Mutating a minibinder against ribosomal protein uL18

The target is the bacterial large ribosomal subunit protein uL18.

Target sequence: MKNITSQQRRLRRRMRSRSRMNGSATTPRISVFRSLRGMYAQLIDDENSKILTSVNSKTDFDKAEDVGERKGKVAVAFVLGKKLALKAKELNITSAVFDRSGYLYHGRVQAVAEGARENGLQF

Starting binder sequence: MSRQERFVALMNLLTEEVGGTPDYRMHFFYDNGLDIDEIVKENADMSVEDIAKILVKIIRRKMKEEAQ

Computed backbone of the complex, before any changes:
Amino acid sequence: MKNITSQQRRLRRRMRSRSRMNGSATTPRISVFRSLRGMYAQLIDDENSKILTSVNSKTDFDKAEDVGERKGKVAVAFVLGKKLALKAKELNITSAVFDRSGYLYHGRVQAVAEGARENGLQF
Amino acid sequence: MSRQERFVALMNLLTEEVGGTPDYRMHFFYDNGLDIDEIVKENADMSVEDIAKILVKIIRRKMKEEAQ
């Protein structure tokens, strides 16, 4: 089945829509991107169209982190969320808004949120 | 600059040059075979600015092709 292009076009239209979920430098938007090879979580300042910080499953995964009973890609996503919150602290950011408009809030996306909350990011 | 810092700097520079939002640009770049993190890794000896100059031309061409 070769309908990935149609799904990609639909997703792009949703990403381009005038969402009311806007981040700022002080309360950035948490955005999750899933690729075939990995995952990113980013803090976005929509007022300046800038990424404030980013974490990447290829470079920011730490096997020593406590992931509870999570396994596989969900455990990786949880660690990513924990690391994102630590980077937010380095920027003196304690509050954010979580972007739910791109992906369903379950599995890996939910795990990012759980990890970020565990390390103190408020949203 | 670390690899993560170079990634963020490059993404912000590309978004500034070609417009849009950073997260939409992530989708666009990866859909078109431009893995920005990999490019940063493979070109550690180049400045982010020089990498961006090359990529902006490629990205603008791909944007024109998609609009047609």

All structures and binding changes described here come from a computational model, not from measurement.

The first round changes the binder's Gln4 to Ser. This glutamine, in the first helix, hydrogen bonds to the target's Thr53, Lys87 and Ser54 backbone. Is the variant predicted to be a poorer binder than the starting design? No, a better one, and it becomes the best design so far. Serine gives up Thr53 but keeps the other bonds, perhaps with less flexibility to lose on binding.

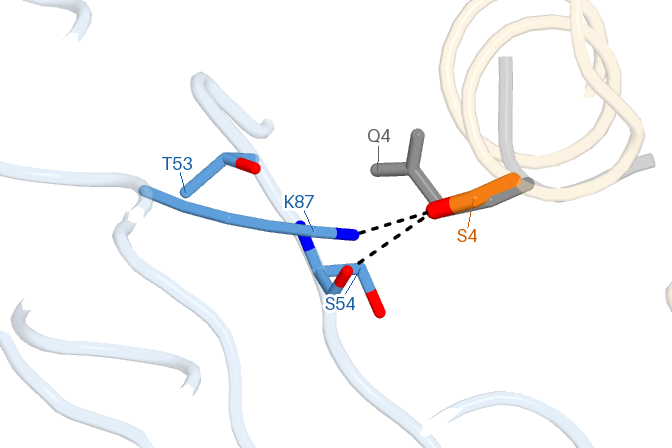
Gln4 to Ser near the target's Thr53, Ser54 and Lys87, with the old side chain gray, the new one orange and target residues blue. In every panel, a dashed line is a polar contact in that particular model; only those that persist from model to model count as bonds in the text.

In the binder's second helix, Tyr30 lies against the target's Phe33 and Tyr40 and hydrogen bonds to the latter. Does Tyr30 to Phe help or hurt predicted binding? Neither, so tyrosine stays. Phenylalanine leaves Tyr40 and meets the target's Phe33, Ser35 and Leu36, which may offset the lost bond.

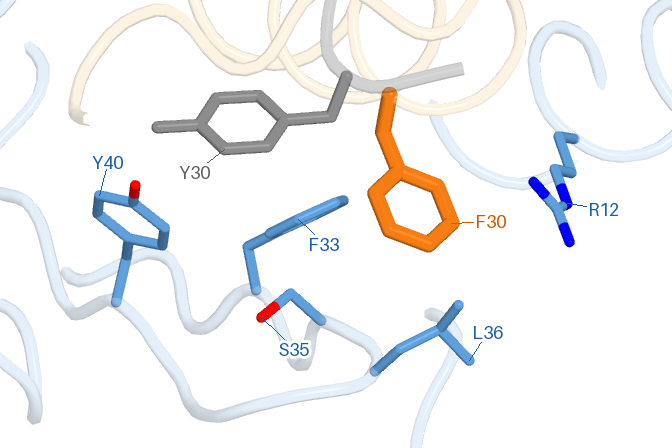
Tyr30 to Phe beside the target's Phe33, Ser35, Leu36 and Tyr40.

Asp37, in the binder's third helix, rests on the target's Tyr40 and forms a salt bridge with its Lys58. Does Asp37 to Gly weaken modelled binding? Yes, greatly, and aspartate is kept. Only a backbone hydrogen bond to Tyr40 remains here, and the binder shifts position. Losing the charge pair probably matters, and glycine may also loosen the helix.

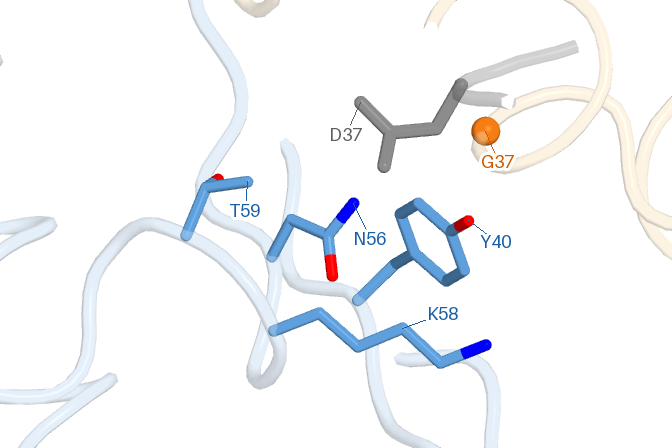
Asp37 to Gly near the target's Tyr40 and Lys58.

The binder's Asp31, in the second helix, has no stable partner on the target. Should we expect binding to get worse or better with Asp31 to Glu? Most likely neither, so aspartate remains. The longer side chain reaches the target's Arg12, but exposed salt bridges often gain little over contact with water.

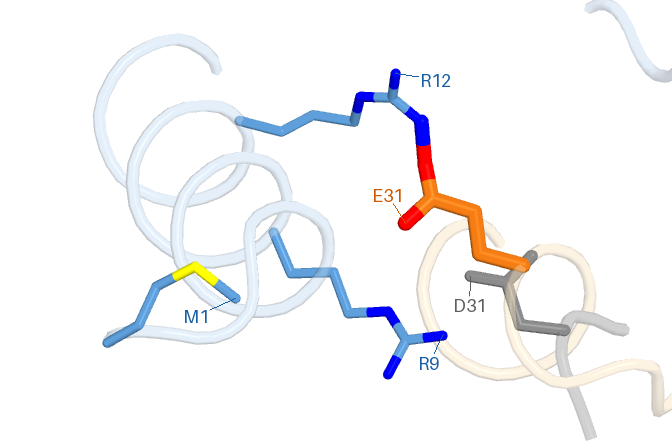
Asp31 to Glu near the target's Arg9 and Arg12.

Thr15, in the binder's first helix, only grazes the target's Ser49. Is the Thr15 to Ile variant a poorer binder in the model than the best design so far? No, it is a better one, and it is carried forward. Isoleucine brushes the target's Ser49 and Ile51. Such light contact explains little, though a more hydrophobic side chain may suit the edge of Ile51.

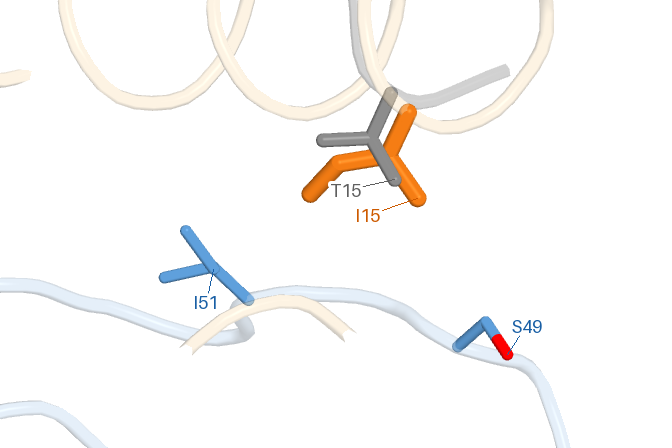
Thr15 to Ile beside the target's Ser49 and Ile51.

One helical turn earlier, the binder's Met11 presses against the target's Ile51. Does Met11 to Val help or hurt? It hurts predicted binding badly, and methionine stays. The model can no longer place the binder reliably, so new contacts cannot be read. Short, branched valine plausibly fails to fill the space that flexible methionine occupies.

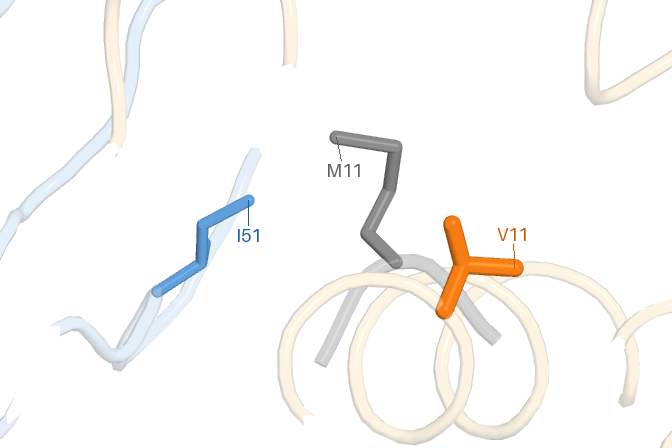
Met11 to Val near the target's Ile51, with the variant laid onto the earlier design's pose.

In the binder's fourth helix, Glu66 forms salt bridges with the target's Arg9 and Arg13. Does Glu66 to His weaken binding? No, predicted binding looks unaffected, and the mutation is left behind. Histidine makes no lasting contact, which suggests that these bridges contribute little in this design.

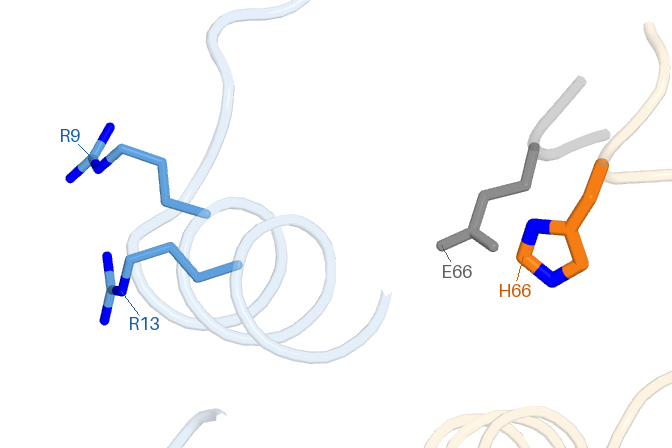
Glu66 to His near the target's Arg9 and Arg13.

Next door, the binder's Ala67 has no steady hold on the target. Is binding expected to get worse or better with Ala67 to Gln? Most likely neither, so alanine remains. Glutamine finds no partner either, as one might expect away from the interface.

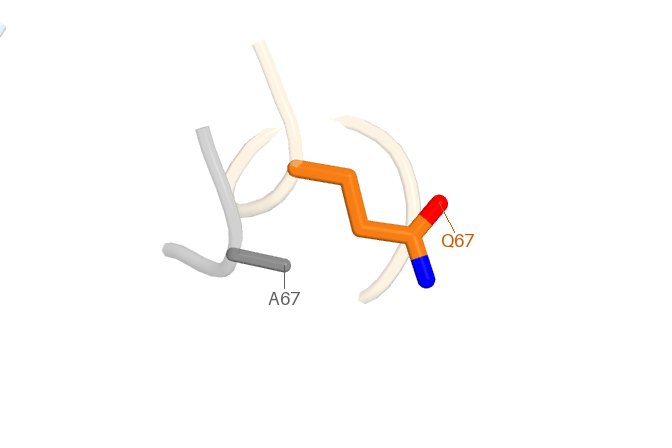
Ala67 to Gln, with no target residue close enough to be drawn.

Back in the first helix, the binder's Asn12 lies against the target's Lys50 and Ile51 and hydrogen bonds to the Ile51 backbone. Is the Asn12 to Asp variant a poorer predicted binder? Yes, far poorer, and it is discarded. Its placement on the target becomes uncertain. Asparagine's amide can donate a hydrogen bond to a backbone carbonyl, whereas aspartate cannot, a likely cost despite the nearby lysine.

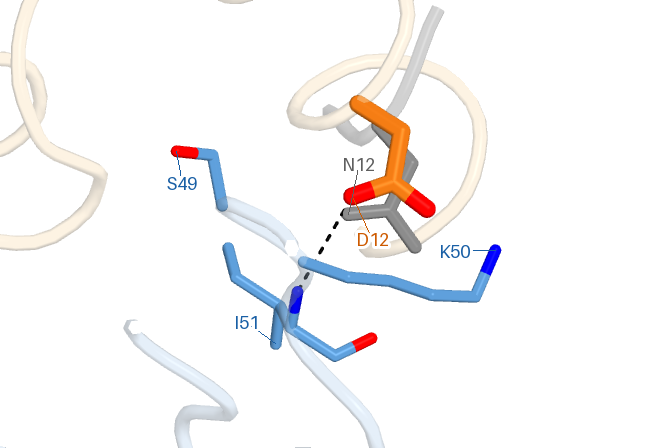
Asn12 to Asp beside the target's Lys50 and Ile51.

This round changes the binder's Glu66 to Val, removing the charge that pairs with the target's Arg9 and Arg13. Does that help or hurt in the model? Neither, and glutamate stays. Valine makes no stable contact, so, as with histidine, the bridges seem dispensable at this stage.

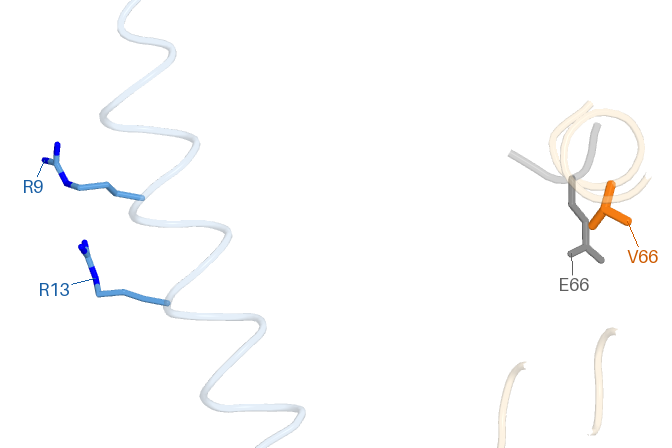
Glu66 to Val near the target's Arg9 and Arg13.

The binder's Ile15 lightly touches the target's Ser49 and Ile51. Does Ile15 to Phe weaken predicted binding? Yes, by a large margin, so isoleucine is retained. The ring actually makes fuller contact with Ile51, while elsewhere the binder's Asp37 gains a hydrogen bond to the target's Asn56 and its Asp23 loses a bridge to the target's Arg20. These changes do not clearly explain the drop, though the ring may be too bulky here.

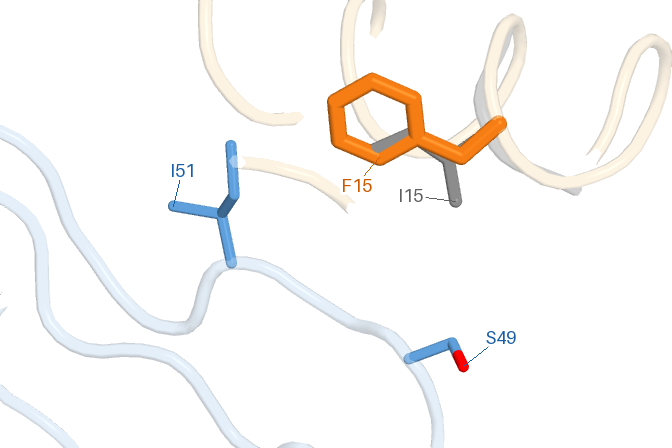
Ile15 to Phe beside the target's Ser49 and Ile51.

Asp23, early in the binder's second helix, forms salt bridges with the target's Arg20 and Arg29 but also sits near its negatively charged Asp99. Does modelled binding get worse or better with Asp23 to Ser? Much better, most likely, and this becomes the best design so far. Serine hydrogen bonds to Arg29, and the binder's Thr21, Tyr24 and His27 now touch the target's Met21, Arg14 and Arg13, respectively. Removing the repulsion with a smaller, neutral side chain may let this helix settle against the target's arginine-rich helix.

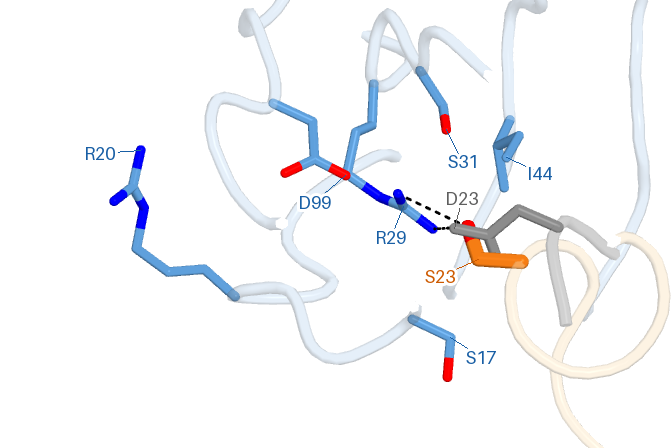
Asp23 to Ser among the target's Arg20, Arg29 and Asp99.

In this design, the binder's Asp31 forms salt bridges with the target's Arg13 and Arg16. Is the Asp31 to Asn variant predicted to bind more poorly than the best design so far? Yes, and aspartate is kept. Asparagine holds neither arginine, and the binder's Thr21 and Tyr24 lose their contacts with the target's Met21 and Arg13. The charge, which the earlier glutamate preserved, seems to matter here.

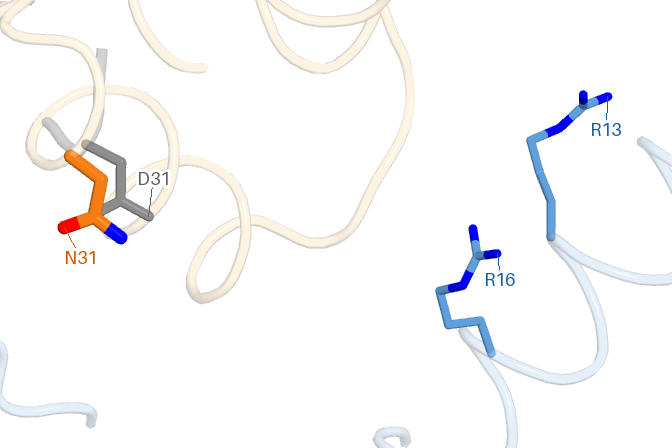
Asp31 to Asn near the target's Arg13 and Arg16.

The binder's Ser4 hydrogen bonds to the target's Lys87 and Ser54 backbone. Does Ser4 to Asn help or hurt predicted binding? Neither, so serine stays. Asparagine makes the same bonds, suggesting that either short polar side chain serves where the longer glutamine does less well.

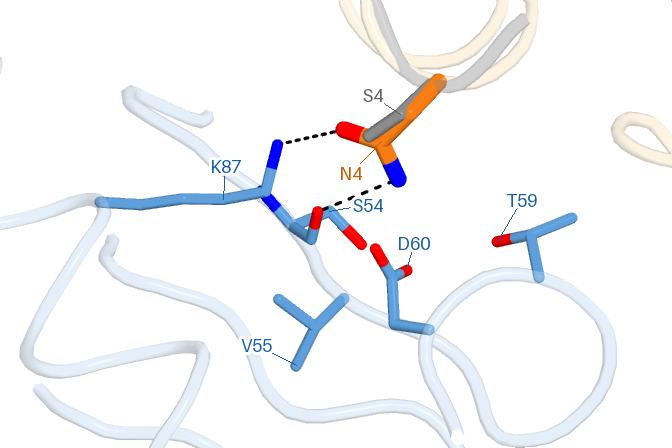
Ser4 to Asn near the target's Ser54 and Lys87.

The binder's Met11 still rests on the target's Ile51. Does Met11 to Glu weaken binding in the model? Yes, severely, and it is dropped. No dependable bound arrangement emerges. Glutamate has length but puts a charge against a hydrophobic surface. Taken with valine, this suggests that the position needs both reach and nonpolar character.

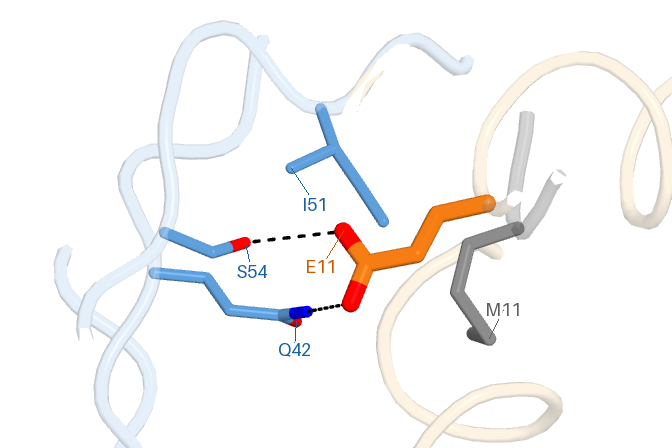
Met11 to Glu near the target's Gln42, Ile51 and Ser54.

The binder's Glu66 now touches the target's Arg10, pairs with its Arg13 and makes a backbone hydrogen bond to its Ser6. Would we expect worse or better binding from Glu66 to Asn? Worse, most likely, so glutamate remains. Asparagine loses these contacts, and the binder's Thr21 and Tyr24 let go of the target's Met21 and Arg13. Histidine and valine were tolerated before Ser23 arrived, so Glu66 may matter more in the new arrangement, though differing replacements leave that uncertain.

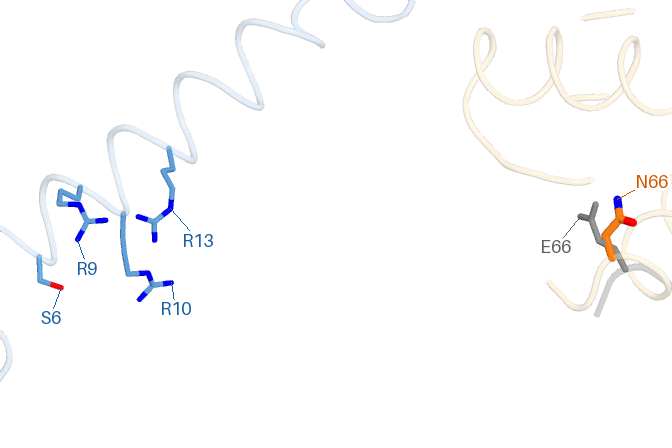
Glu66 to Asn near the target's Ser6, Arg10 and Arg13.

Phe7, in the binder's first helix, sits against the target's Tyr40 and Ser54. Is the Phe7 to Tyr variant a poorer predicted binder? No, an equivalent one, and phenylalanine stays. Tyrosine keeps those contacts and adds a hydrogen bond to the target's Gln42, while the binder's Val8 loses touch with Ser54. The shared ring probably does most of the work.

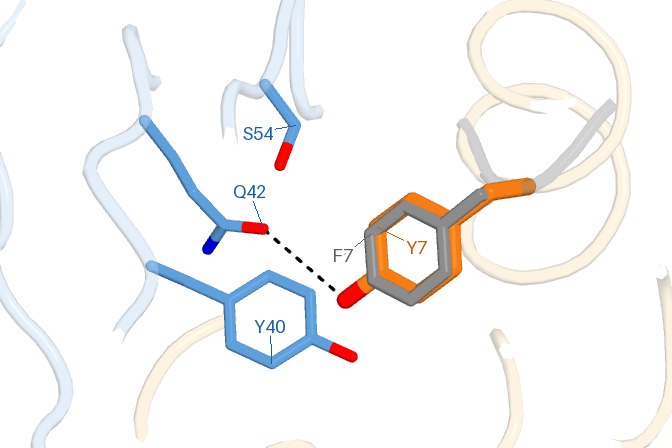
Phe7 to Tyr beside the target's Tyr40, Gln42 and Ser54.

In the second helix, the binder's Tyr24 lies along the target's Arg13 and Arg14 and hydrogen bonds to Arg13. Does Tyr24 to His help or hurt? It hurts predicted binding, so tyrosine is retained. Histidine finds no stable contact, and the binder's His27 loses the target's Arg13 and Arg16. Tyrosine's larger, electron-rich ring probably suits arginines better and steadies its neighbours.

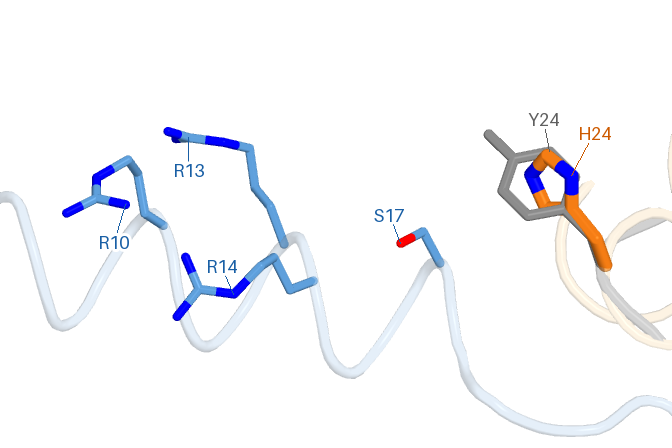
Tyr24 to His near the target's Arg13 and Arg14.

The binder's Met26, in the same helix, nestles against the target's Phe33, Tyr40 and Gln42. Does Met26 to Leu weaken modelled binding? Yes, it does, and methionine stays. Leucine touches only Phe33, and the binder's His27 loses its hydrogen bond to the target's Arg16. A branched side chain apparently cannot reach across this surface as methionine does.

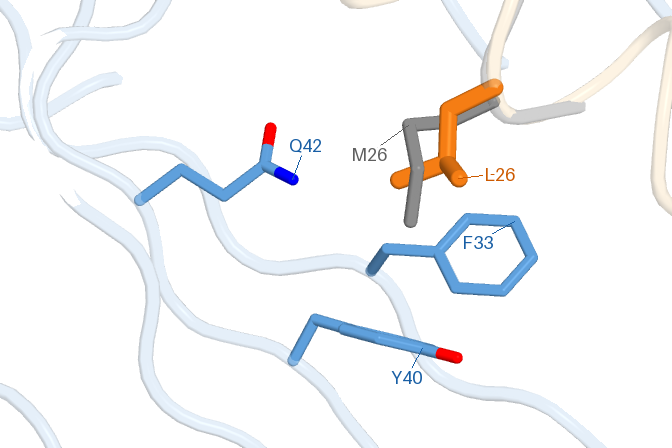
Met26 to Leu beside the target's Phe33, Tyr40 and Gln42.

The best design overall combines Gln4 to Ser, Thr15 to Ile and Asp23 to Ser. It is predicted to bind far better than the starting design, with a confidently modelled interface.

Final binder sequence: MSRSERFVALMNLLIEEVGGTPSYRMHFFYDNGLDIDEIVKENADMSVEDIAKILVKIIRRKMKEEAQ

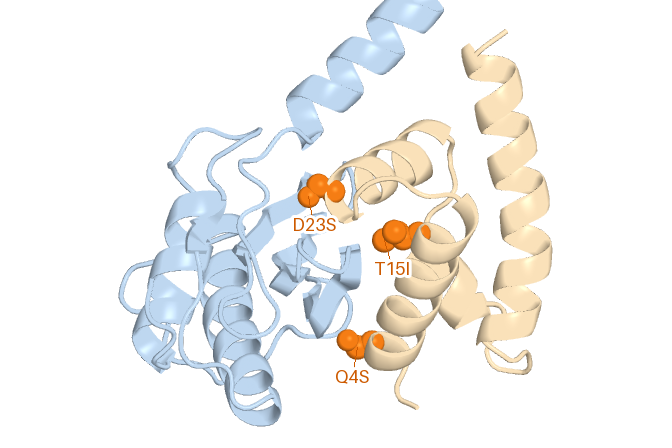
The final complex, with the target pale blue, the binder pale orange and side chains that differ from the start as orange spheres.

Along the target's strands, the predictions favor long, flexible, nonpolar side chains: the binder's Met11 on the target's Ile51, and its Met26 across the target's Phe33 and Tyr40. They also favor the binder's Asn12 amide at the target's Ile51 backbone, a short polar residue at binder position 4 and isoleucine at 15. Either phenylalanine or tyrosine serves at binder positions 7 and 30.

Facing the target's arginine-rich helix, the predictions favor the binder's Tyr24, Asp31 and Glu66, the acids seeming to count once Ser23 is present. Position 23 itself does better small and neutral, probably because the target's Asp99 is near. The binder's Asp37 is worth keeping over glycine, although it is not among the final design's listed contacts. In the model, the changes to avoid are charge at binder positions 11 and 12, shorter branched replacements for Met11 and Met26, a bulky ring at 15, histidine at 24 and asparagine at 31 or 66.